Designing a minibinder for a DUF3887 domain-containing protein

The target is a DUF3887 domain-containing protein from Bacteroidaceae.

Target sequence: MKQMMLLICCLLPIFSSCSSDESSTANFTVRYQEHSPWTIDPAIVETILEYQDQQQLINNSIPITIDHAELTDEDLRDMAMQAAGQAFQNMEKYDYNQVIRDAGLSVSEPVTLTISYQVGLIGNWGDDFISYVSFPLKINLQ

Starting binder sequence: GREYLLEHKRGNKVTFAVIYEEDGKYEIVEEEEIDVNDPRFEEVKQEWQELFEELVELEDLLN

Co-folded model of the target and the binder:
Amino acid sequence: MKQMMLLICCLLPIFSSCSSDESSTANFTVRYQEHSPWTIDPAIVETILEYQDQQQLINNSIPITIDHAELTDEDLRDMAMQAAGQAFQNMEKYDYNQVIRDAGLSVSEPVTLTISYQVGLIGNWGDDFISYVSFPLKINLQ
Amino acid sequence: GREYLLEHKRGNKVTFAVIYEEDGKYEIVEEEEIDVNDPRFEEVKQEWQELFEELVELEDLLN
């Protein structure tokens, strides 16, 4: 009993220290990169982007937290991918046809607008590691 | 599915990768590592951007 308790006490502080206080947060932002087709009415793209900015879907801060203290390059890569996935999920729940209609805009024929966005780490842009993740949002305008 | 273009710097090395995600599963479609001091770095970066755009457009045509 005493020897077992002594061994447990010696190990418990190590395990508790490793698991109880360790977390890291990195902050990512989402920015417009480009769109296709380039021939689409620029007012349509501007209206969508202004709406997204207003809803804090772009030019924002997306905190990603993991349960350990030291961030490896692979951790930052995975966190950037997670931020991109979250950004896409937040964007896809809006009706962009309604957004442009509310602004008095329309397309003359159905078209798929593809907008590419880039997720990047906020701050420390001169660090030894930088992760950028680009993703598309496809909007069927009609 | 979603296509991602990863640009990940580790020291002087940058990894470009196109990653396809479907149902929580990730597949690396293509990847390349290049030194940031390589005189072709900006050319390679542009080529990766073009590849990504082509894959995104191809997915539209097939769907």

Every structure and binding outcome described here comes from a computer prediction, and none has been measured.

Design 1. What happens if we change the binder's His8 to Ser, Glu53 to Lys and Val56 to Ile?

Prediction: The modelled interaction gets much weaker. His8, in the binder's first strand, had touched target Asp73 and hydrogen-bonded to Ser131, which serine may be too short to do. In the binder's helix, Glu53 sat near the like-charged target Glu34, and Val56 met target Pro136 and Lys138. The variant cannot be placed reliably, and no single substitution can be blamed.

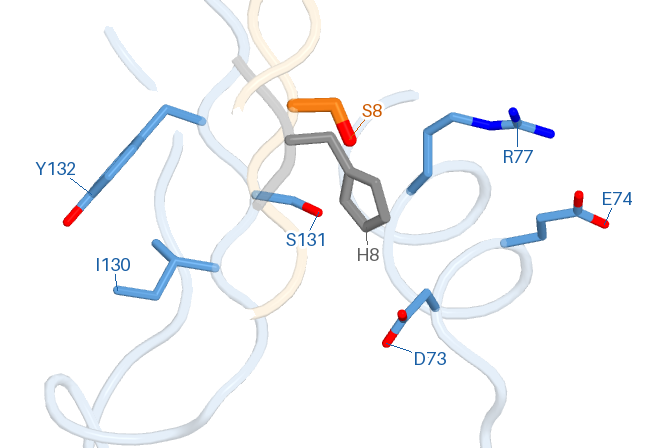
His8 to Ser, overlaid on the earlier pose near target Asp73 and Ser131, with the old side chain gray, the new one orange and target residues blue. In every panel, a dashed line is a polar contact in that particular model; the description keeps to bonds found in a majority of the models.

Design 2. Still working from the starting binder, what do Arg2 to Leu and Leu6 to Ala do in the first strand?

Prediction: The pair is expected to reduce affinity. Arg2 had rested against target Phe88, and Leu6 against target Arg77. Both replacements are shorter and might lose that contact, although the new binding position is too uncertain to tell.

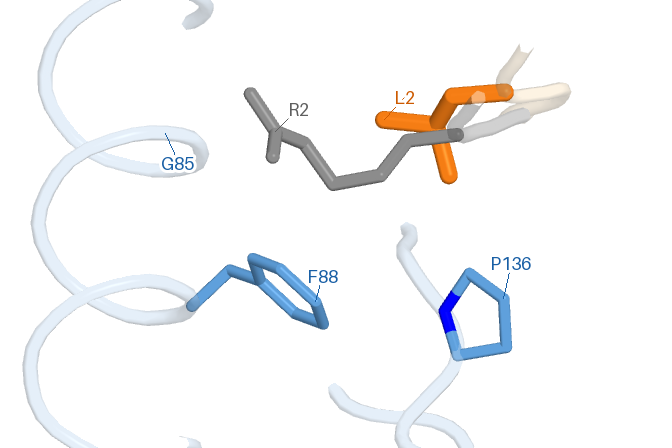
Arg2 to Leu, overlaid on the earlier pose near target Gly85, Phe88 and Pro136.

Design 3. Suppose we combine Arg2 to Tyr with Phe52 to Leu and Val56 to Ala in the helix?

Prediction: A large drop in affinity is expected. The original residues touched target Phe88, Ser134 and Pro136, respectively. Shrinking both helix side chains may leave a gap over the target's strand, but there is no trustworthy pose, and Tyr2 could also contribute.

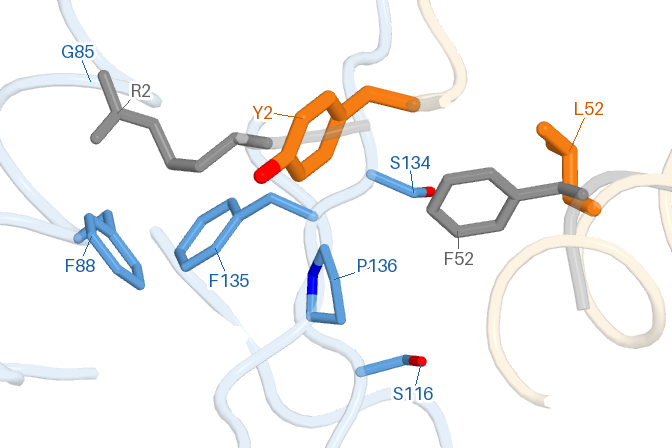
Arg2 to Tyr and Phe52 to Leu, overlaid on the earlier pose near target Phe88, Ser134 and Pro136.

Design 4. How does the binder fare with Lys9 to Phe, Glu27 to Tyr and Asp60 to Val?

Prediction: The modelled interaction gets stronger, making this the best design so far. Phe9 keeps the backbone hydrogen bond to target Ile130, while its side chain meets Tyr132 instead of Ile130. Val60 gives up aspartate's salt bridge to target Lys138 but lies against both that lysine and Thr112. Binder Gln49 gains a hydrogen bond to target Glu34. Position 27, in the third strand, makes no lasting contact either way. All three substitutions carry forward, their separate effects unknown.

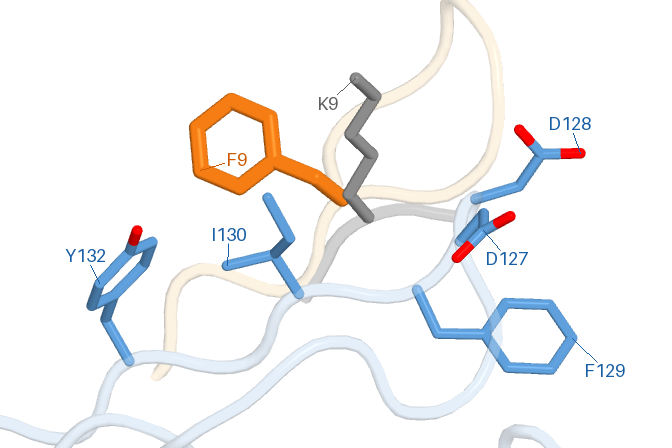
Lys9 to Phe, with target Asp127, Phe129, Ile130 and Tyr132.

Design 5. What about Glu3 to Tyr alone, in the first strand?

Prediction: This substitution is expected to reduce affinity. Both side chains only graze target Ser134, Phe135 and Pro136, so the contacts do not explain the loss.

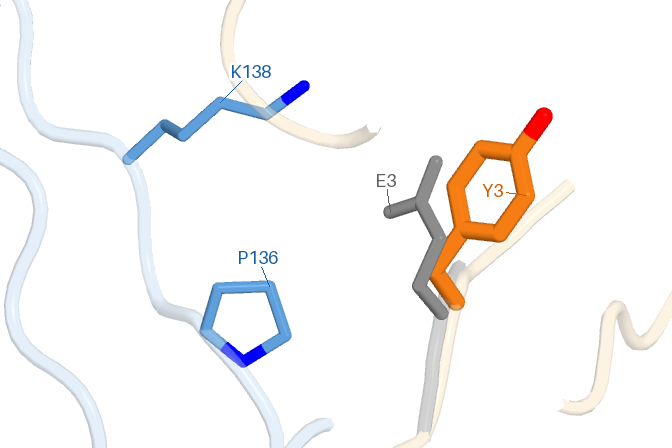
Glu3 to Tyr, with target Pro136 and Lys138.

Design 6. What follows from Leu5 to Ile, Glu53 to Gln and Glu59 to Ala?

Prediction: The modelled interaction becomes far weaker. Leu5 had made a backbone hydrogen bond with target Ser134, and Glu59 a salt bridge with target Lys138 that alanine cannot form. Gln53 removes a negative charge near target Glu34, but any benefit is hidden in the combined result. No dependable pose shows the new contacts.

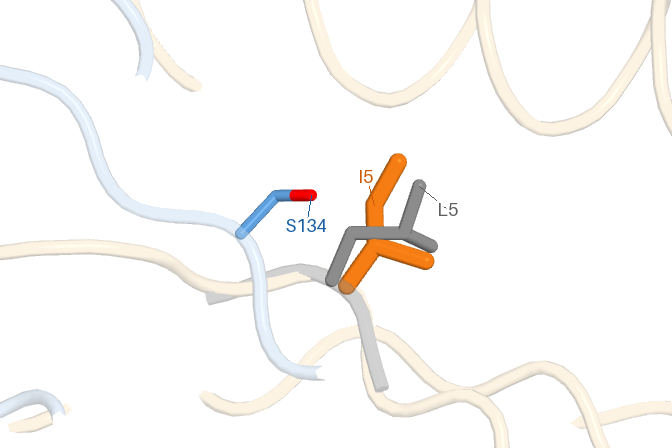
Leu5 to Ile, overlaid on the earlier pose beside target Ser134.

Design 7. What if the only substitution is Glu7 to Trp?

Prediction: Affinity is expected to fall sharply. The backbone of Glu7 had hydrogen-bonded to target Tyr132, part of the pairing between the binder's first strand and a target strand. Tryptophan has the same backbone groups, so its bulk or the lost charge may be responsible. That remains an inference, since the variant's placement is unclear.

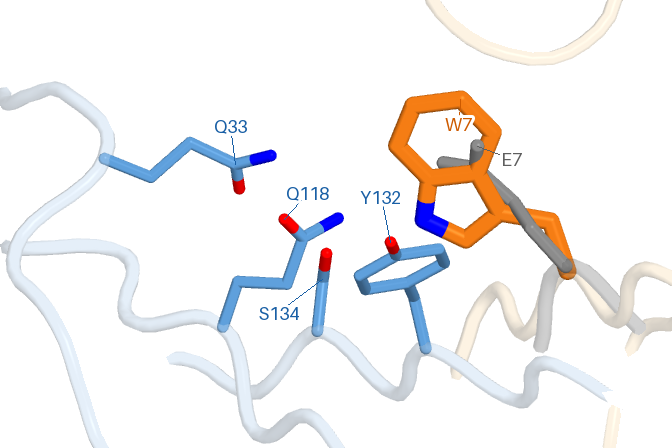
Glu7 to Trp, overlaid on the earlier pose near target Gln33, Gln118, Tyr132 and Ser134.

Design 8. What does Phe9 to Lys, a return to the starting residue, do?

Prediction: The modelled interaction gets much stronger, and this becomes the best design so far. Lys9 leaves target Tyr132, lies along Phe129 and Ile130, and hydrogen-bonds to the backbone of Asp127. Its backbone bond to Ile130 stays. A flexible chain ending in a hydrogen-bond donor seems to suit this target loop better than a ring.

Nearby, binder His8 gains a hydrogen bond to the target's Ile130 backbone, Arg10 a salt bridge to target Glu74, and Val14 a contact with target Phe129. The earlier gain in design 4 therefore probably came from Tyr27, Val60 or both.

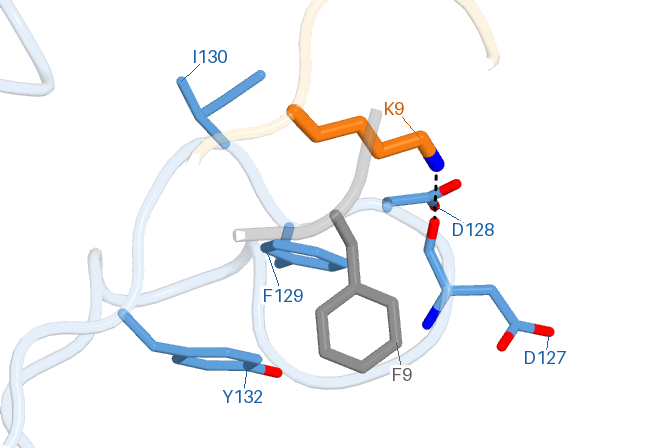
Phe9 to Lys, with target Asp127, Phe129, Ile130 and Tyr132.

Design 9. How do Glu3 to Arg, Ile19 to Arg and Tyr26 to Lys work together?

Prediction: They are expected to reduce affinity greatly. Glu3 had only brushed the target, while Ile19 and Tyr26, in the second and third strands, both touched target Met81. Charged groups may be poor partners for this nonpolar helix residue, and arginines could be repelled by target Arg77 and Lys138. No reliable pose is available to check these ideas.

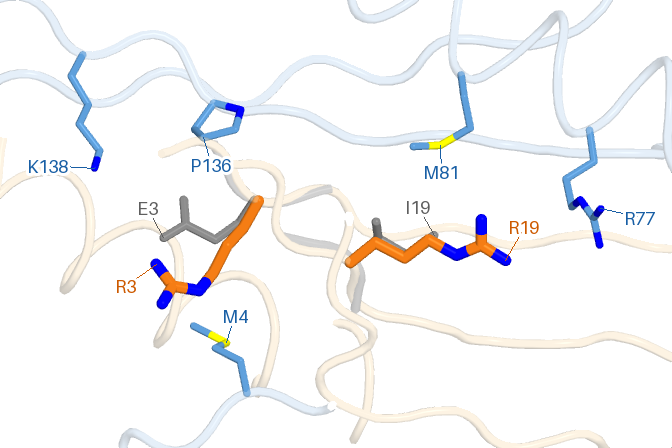
Glu3 to Arg and Ile19 to Arg, overlaid on the earlier pose near target Arg77, Met81 and Lys138.

Design 10. What comes of Tyr27 to Ile, Glu59 to Leu and Val60 to Asp?

Prediction: A much weaker modelled interaction results. Leu59 loses glutamate's salt bridge to target Lys138. Asp60 forms one there, but gives up valine's contact with target Thr112. Position 27 still has no steady partner. The binder also shifts, separating Lys9 from target Asp127 and Phe129, and Arg10 from target Glu74. Changes in the helix may thus disturb distant contacts, though Ile27 cannot be excluded as the cause.

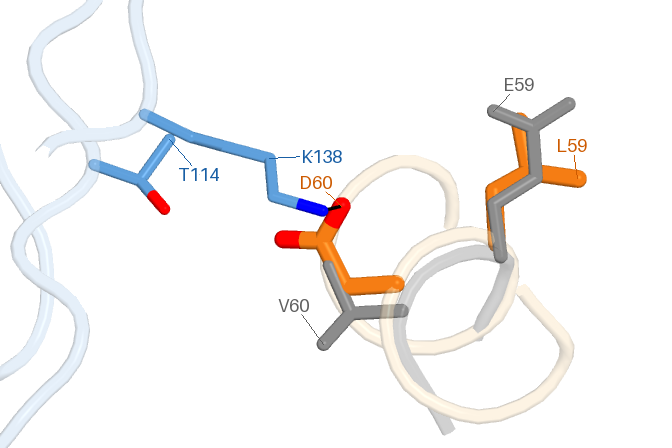
Val60 to Asp and Glu59 to Leu near target Thr114 and Lys138, with the old binder overlaid on the new pose.

Design 11. What should we expect from Leu6 to Ile on its own?

Prediction: The modelled interaction gets far weaker. Ile6 keeps leucine's contact with target Arg77 and adds one with Met81, so the contacts do not account for the result. Branching closer to the backbone may fit poorly here.

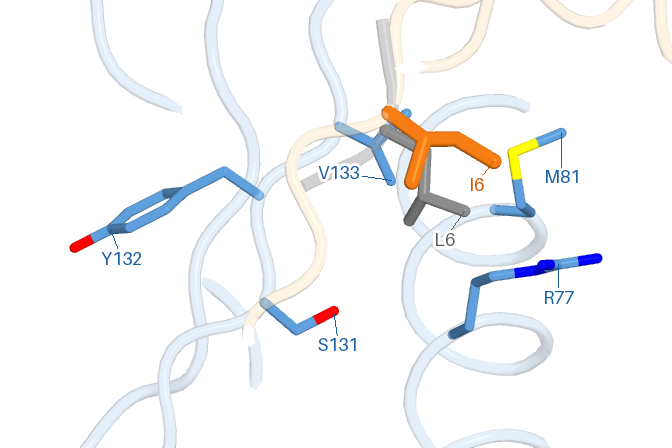
Leu6 to Ile, with target Arg77, Met81, Ser131 and Val133.

Design 12. And next door, what does Leu5 to Phe do?

Prediction: It is expected to reduce affinity substantially. Leu5 had paired with target Ser134 through its backbone, and the variant has no well-defined position on the target. The larger ring may disturb the strand pairing or the binder's own packing.

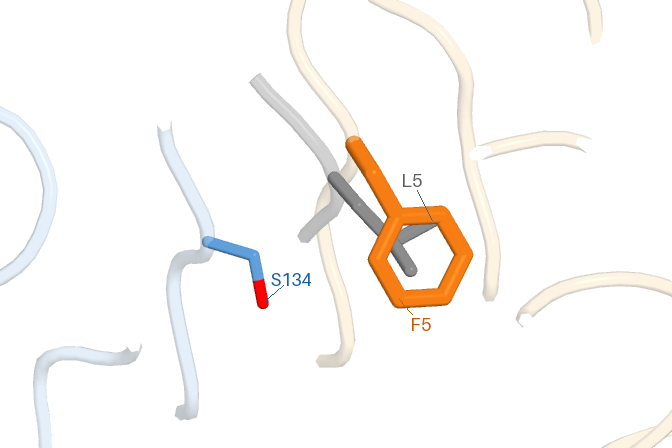
Leu5 to Phe, overlaid on the earlier pose beside target Ser134.

Design 13. What is the effect of Arg10 to Lys together with Trp48 to Leu?

Prediction: These substitutions are expected to enhance affinity, and both enter the best design so far. Lys10, in the first strand, keeps the positive charge and the salt bridge to target Glu74. Neither residue at helix position 48 has a lasting target contact. Elsewhere, binder Glu3 and Phe52 settle against target Pro136, and Glu3 gains a salt bridge to target Lys138. The binder may be seated a little differently, but we cannot say which substitution is responsible.

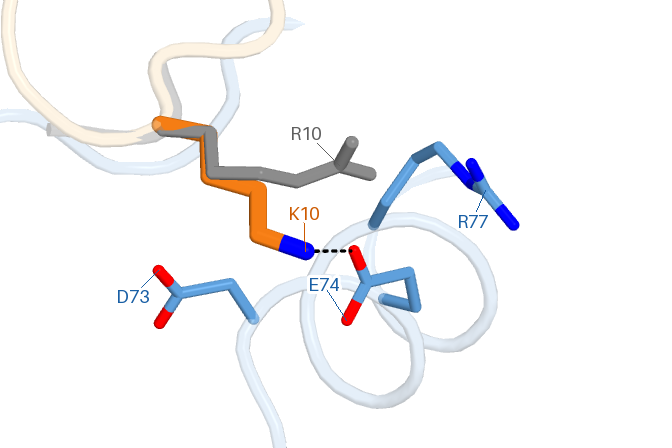
Arg10 to Lys, with target Asp73, Glu74 and Arg77.

Design 14. Where does Lys9 to Trp take us?

Prediction: The modelled interaction gets weaker. Trp9 retains the backbone bond to target Ile130 and touches Ile130 and Tyr132, but loses the Asp127 hydrogen bond and the Phe129 contact. As with phenylalanine, a ring against Tyr132 seems not to make up for lysine's hold on the loop.

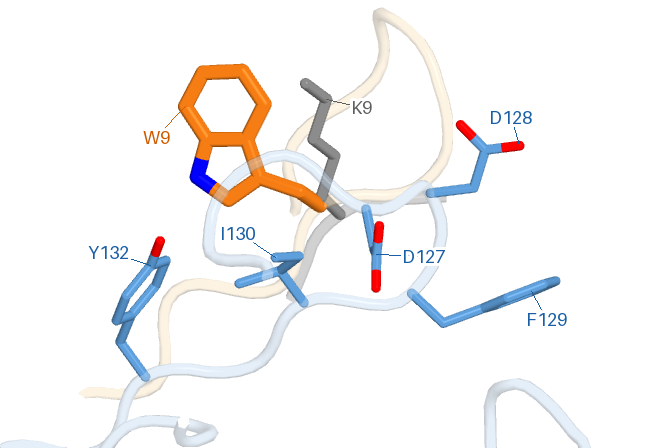
Lys9 to Trp, with target Asp127, Phe129, Ile130 and Tyr132.

Design 15. How does the third strand respond to Tyr26 to Gln?

Prediction: Expected affinity is about the same, and Tyr26 is kept. Tyrosine lay against target Met81, whereas glutamine hardly reaches it. This particular contact appears to contribute little.

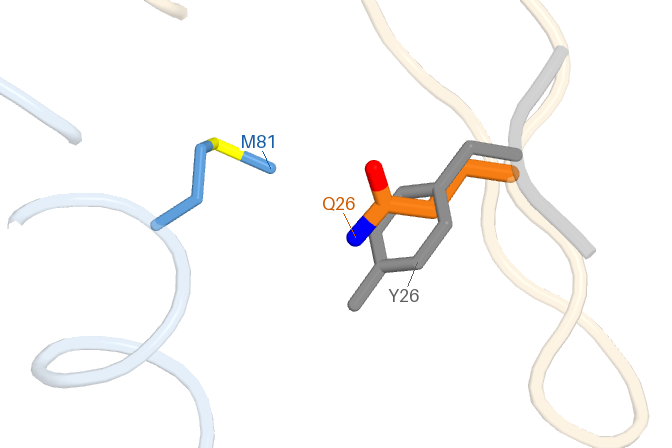
Tyr26 to Gln, beside target Met81.

Design 16. What happens with Arg2 to Tyr, Tyr4 to Val and Ile19 to Gln?

Prediction: Together they are expected to reduce affinity by a wide margin. Tyr2 keeps the contact with target Phe88, adds Gly85 and Phe135, and hydrogen-bonds to the Gly85 backbone. However, Tyr4 had nestled among target Met81, Ala84, Val133 and Phe135, a patch that valine only skims. Gln19 largely loses isoleucine's contact with Met81, and binder His8 loses its hydrogen bond to target Ser131. Lost nonpolar packing is a plausible cause, though no substitution is isolated.

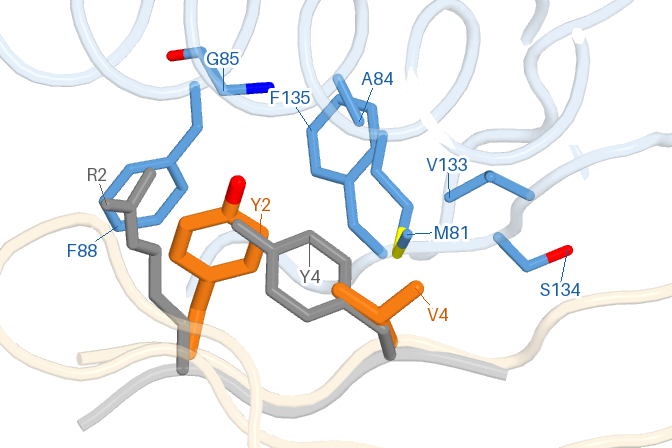
Tyr4 to Val and Arg2 to Tyr, with target Met81, Ala84, Gly85, Phe88, Val133 and Phe135.

Design 17. What does Glu59 to Asp do near the end of the helix?

Prediction: The modelled interaction is essentially unchanged, so Glu59 stays. The shorter aspartate still forms the salt bridge to target Lys138, suggesting that either length will serve.

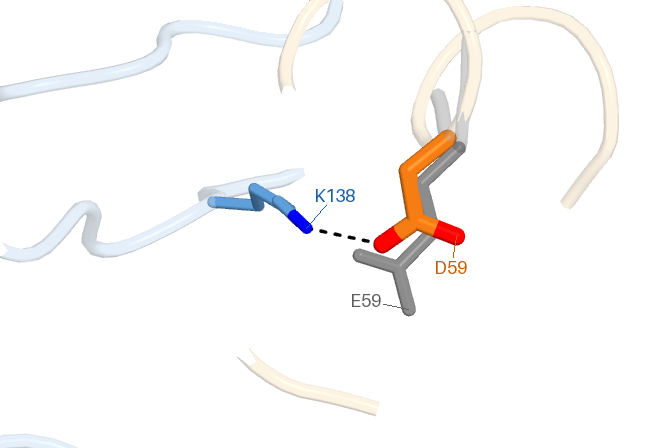
Glu59 to Asp, beside target Lys138.

Design 18. What if we make Lys9 to Met, Glu53 to Asp and Glu59 to Tyr at once?

Prediction: Affinity is expected to decline. Met9 keeps only the backbone bond to target Ile130, losing the contacts with Asp127 and Phe129. Tyr59 touches target Lys138 but cannot form a salt bridge, and Asp53 leaves a negative charge near target Glu34. The result fits a preference for lysine at position 9, although the helix substitutions may share the blame.

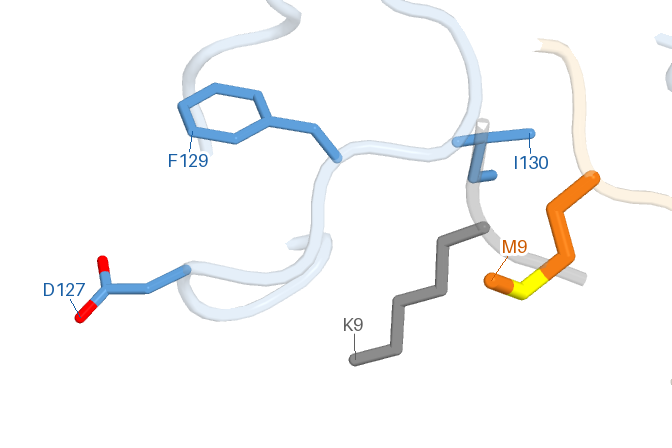
Lys9 to Met, with target Asp127, Phe129 and Ile130.

Design 19. What is the outcome of Glu3 to Phe?

Prediction: Expected affinity stays about level, and Glu3 is retained. Phe3 loses the salt bridge to target Lys138 and only brushes Ser134, Phe135 and Pro136, while binder Arg2 gains contact with Pro136. That salt bridge seems dispensable. The contacts do not explain why tyrosine did worse here in an earlier binder.

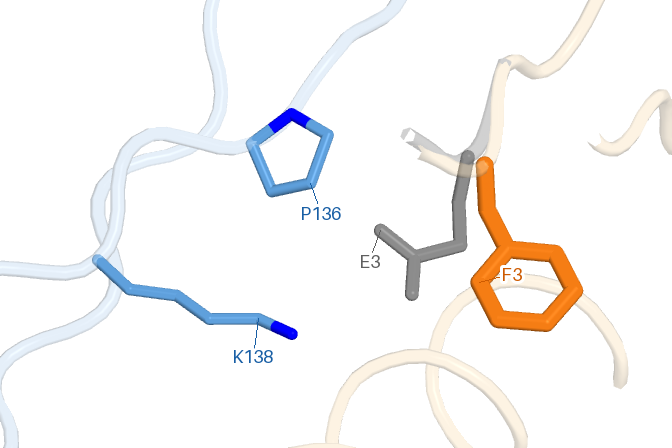
Glu3 to Phe, with target Pro136 and Lys138.

The best overall is design 13, which differs from the start by Arg10 to Lys, Glu27 to Tyr, Trp48 to Leu and Asp60 to Val. Its interface is modelled with confidence, and its predicted interaction is much stronger than the starting binder's.

Final binder sequence: GREYLLEHKKGNKVTFAVIYEEDGKYYIVEEEEIDVNDPRFEEVKQELQELFEELVELEVLLN

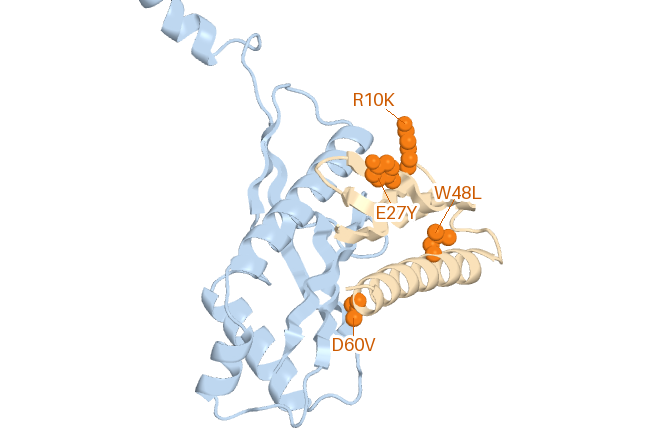
The whole final complex, with the target pale blue, the binder pale orange and the side chains that differ from the start as orange spheres.

What, then, does this target want? The predictions favor a binder strand whose positions 5, 7 and 9 pair through the backbone with target Ser134, Tyr132 and Ile130. They favor Leu5, Leu6 and Glu7, since phenylalanine at 5, isoleucine at 6 and tryptophan at 7 are each costly alone. The clearest side-chain preference is for lysine over an aromatic ring at 9, where it reaches the target loop at Asp127 and Phe129.

Other preferences rest on contacts and combined substitutions, so they are less certain. These include an aromatic residue at 4 and a nonpolar one at 19 around target Met81, histidine at 8 by target Ser131, and a positive charge at 10 facing target Glu74. In the binder's helix, the models favor Phe52 and Val56 over target Pro136, either acidic residue at 59 for Lys138, and valine at 60 against Thr112.

Positions 3 and 26 tolerate some change. Overall, the predictions argue against adding bulk at positions 5, 7 and 9, shrinking the nonpolar side chains at the interface, or assuming that an extra contact means a better design.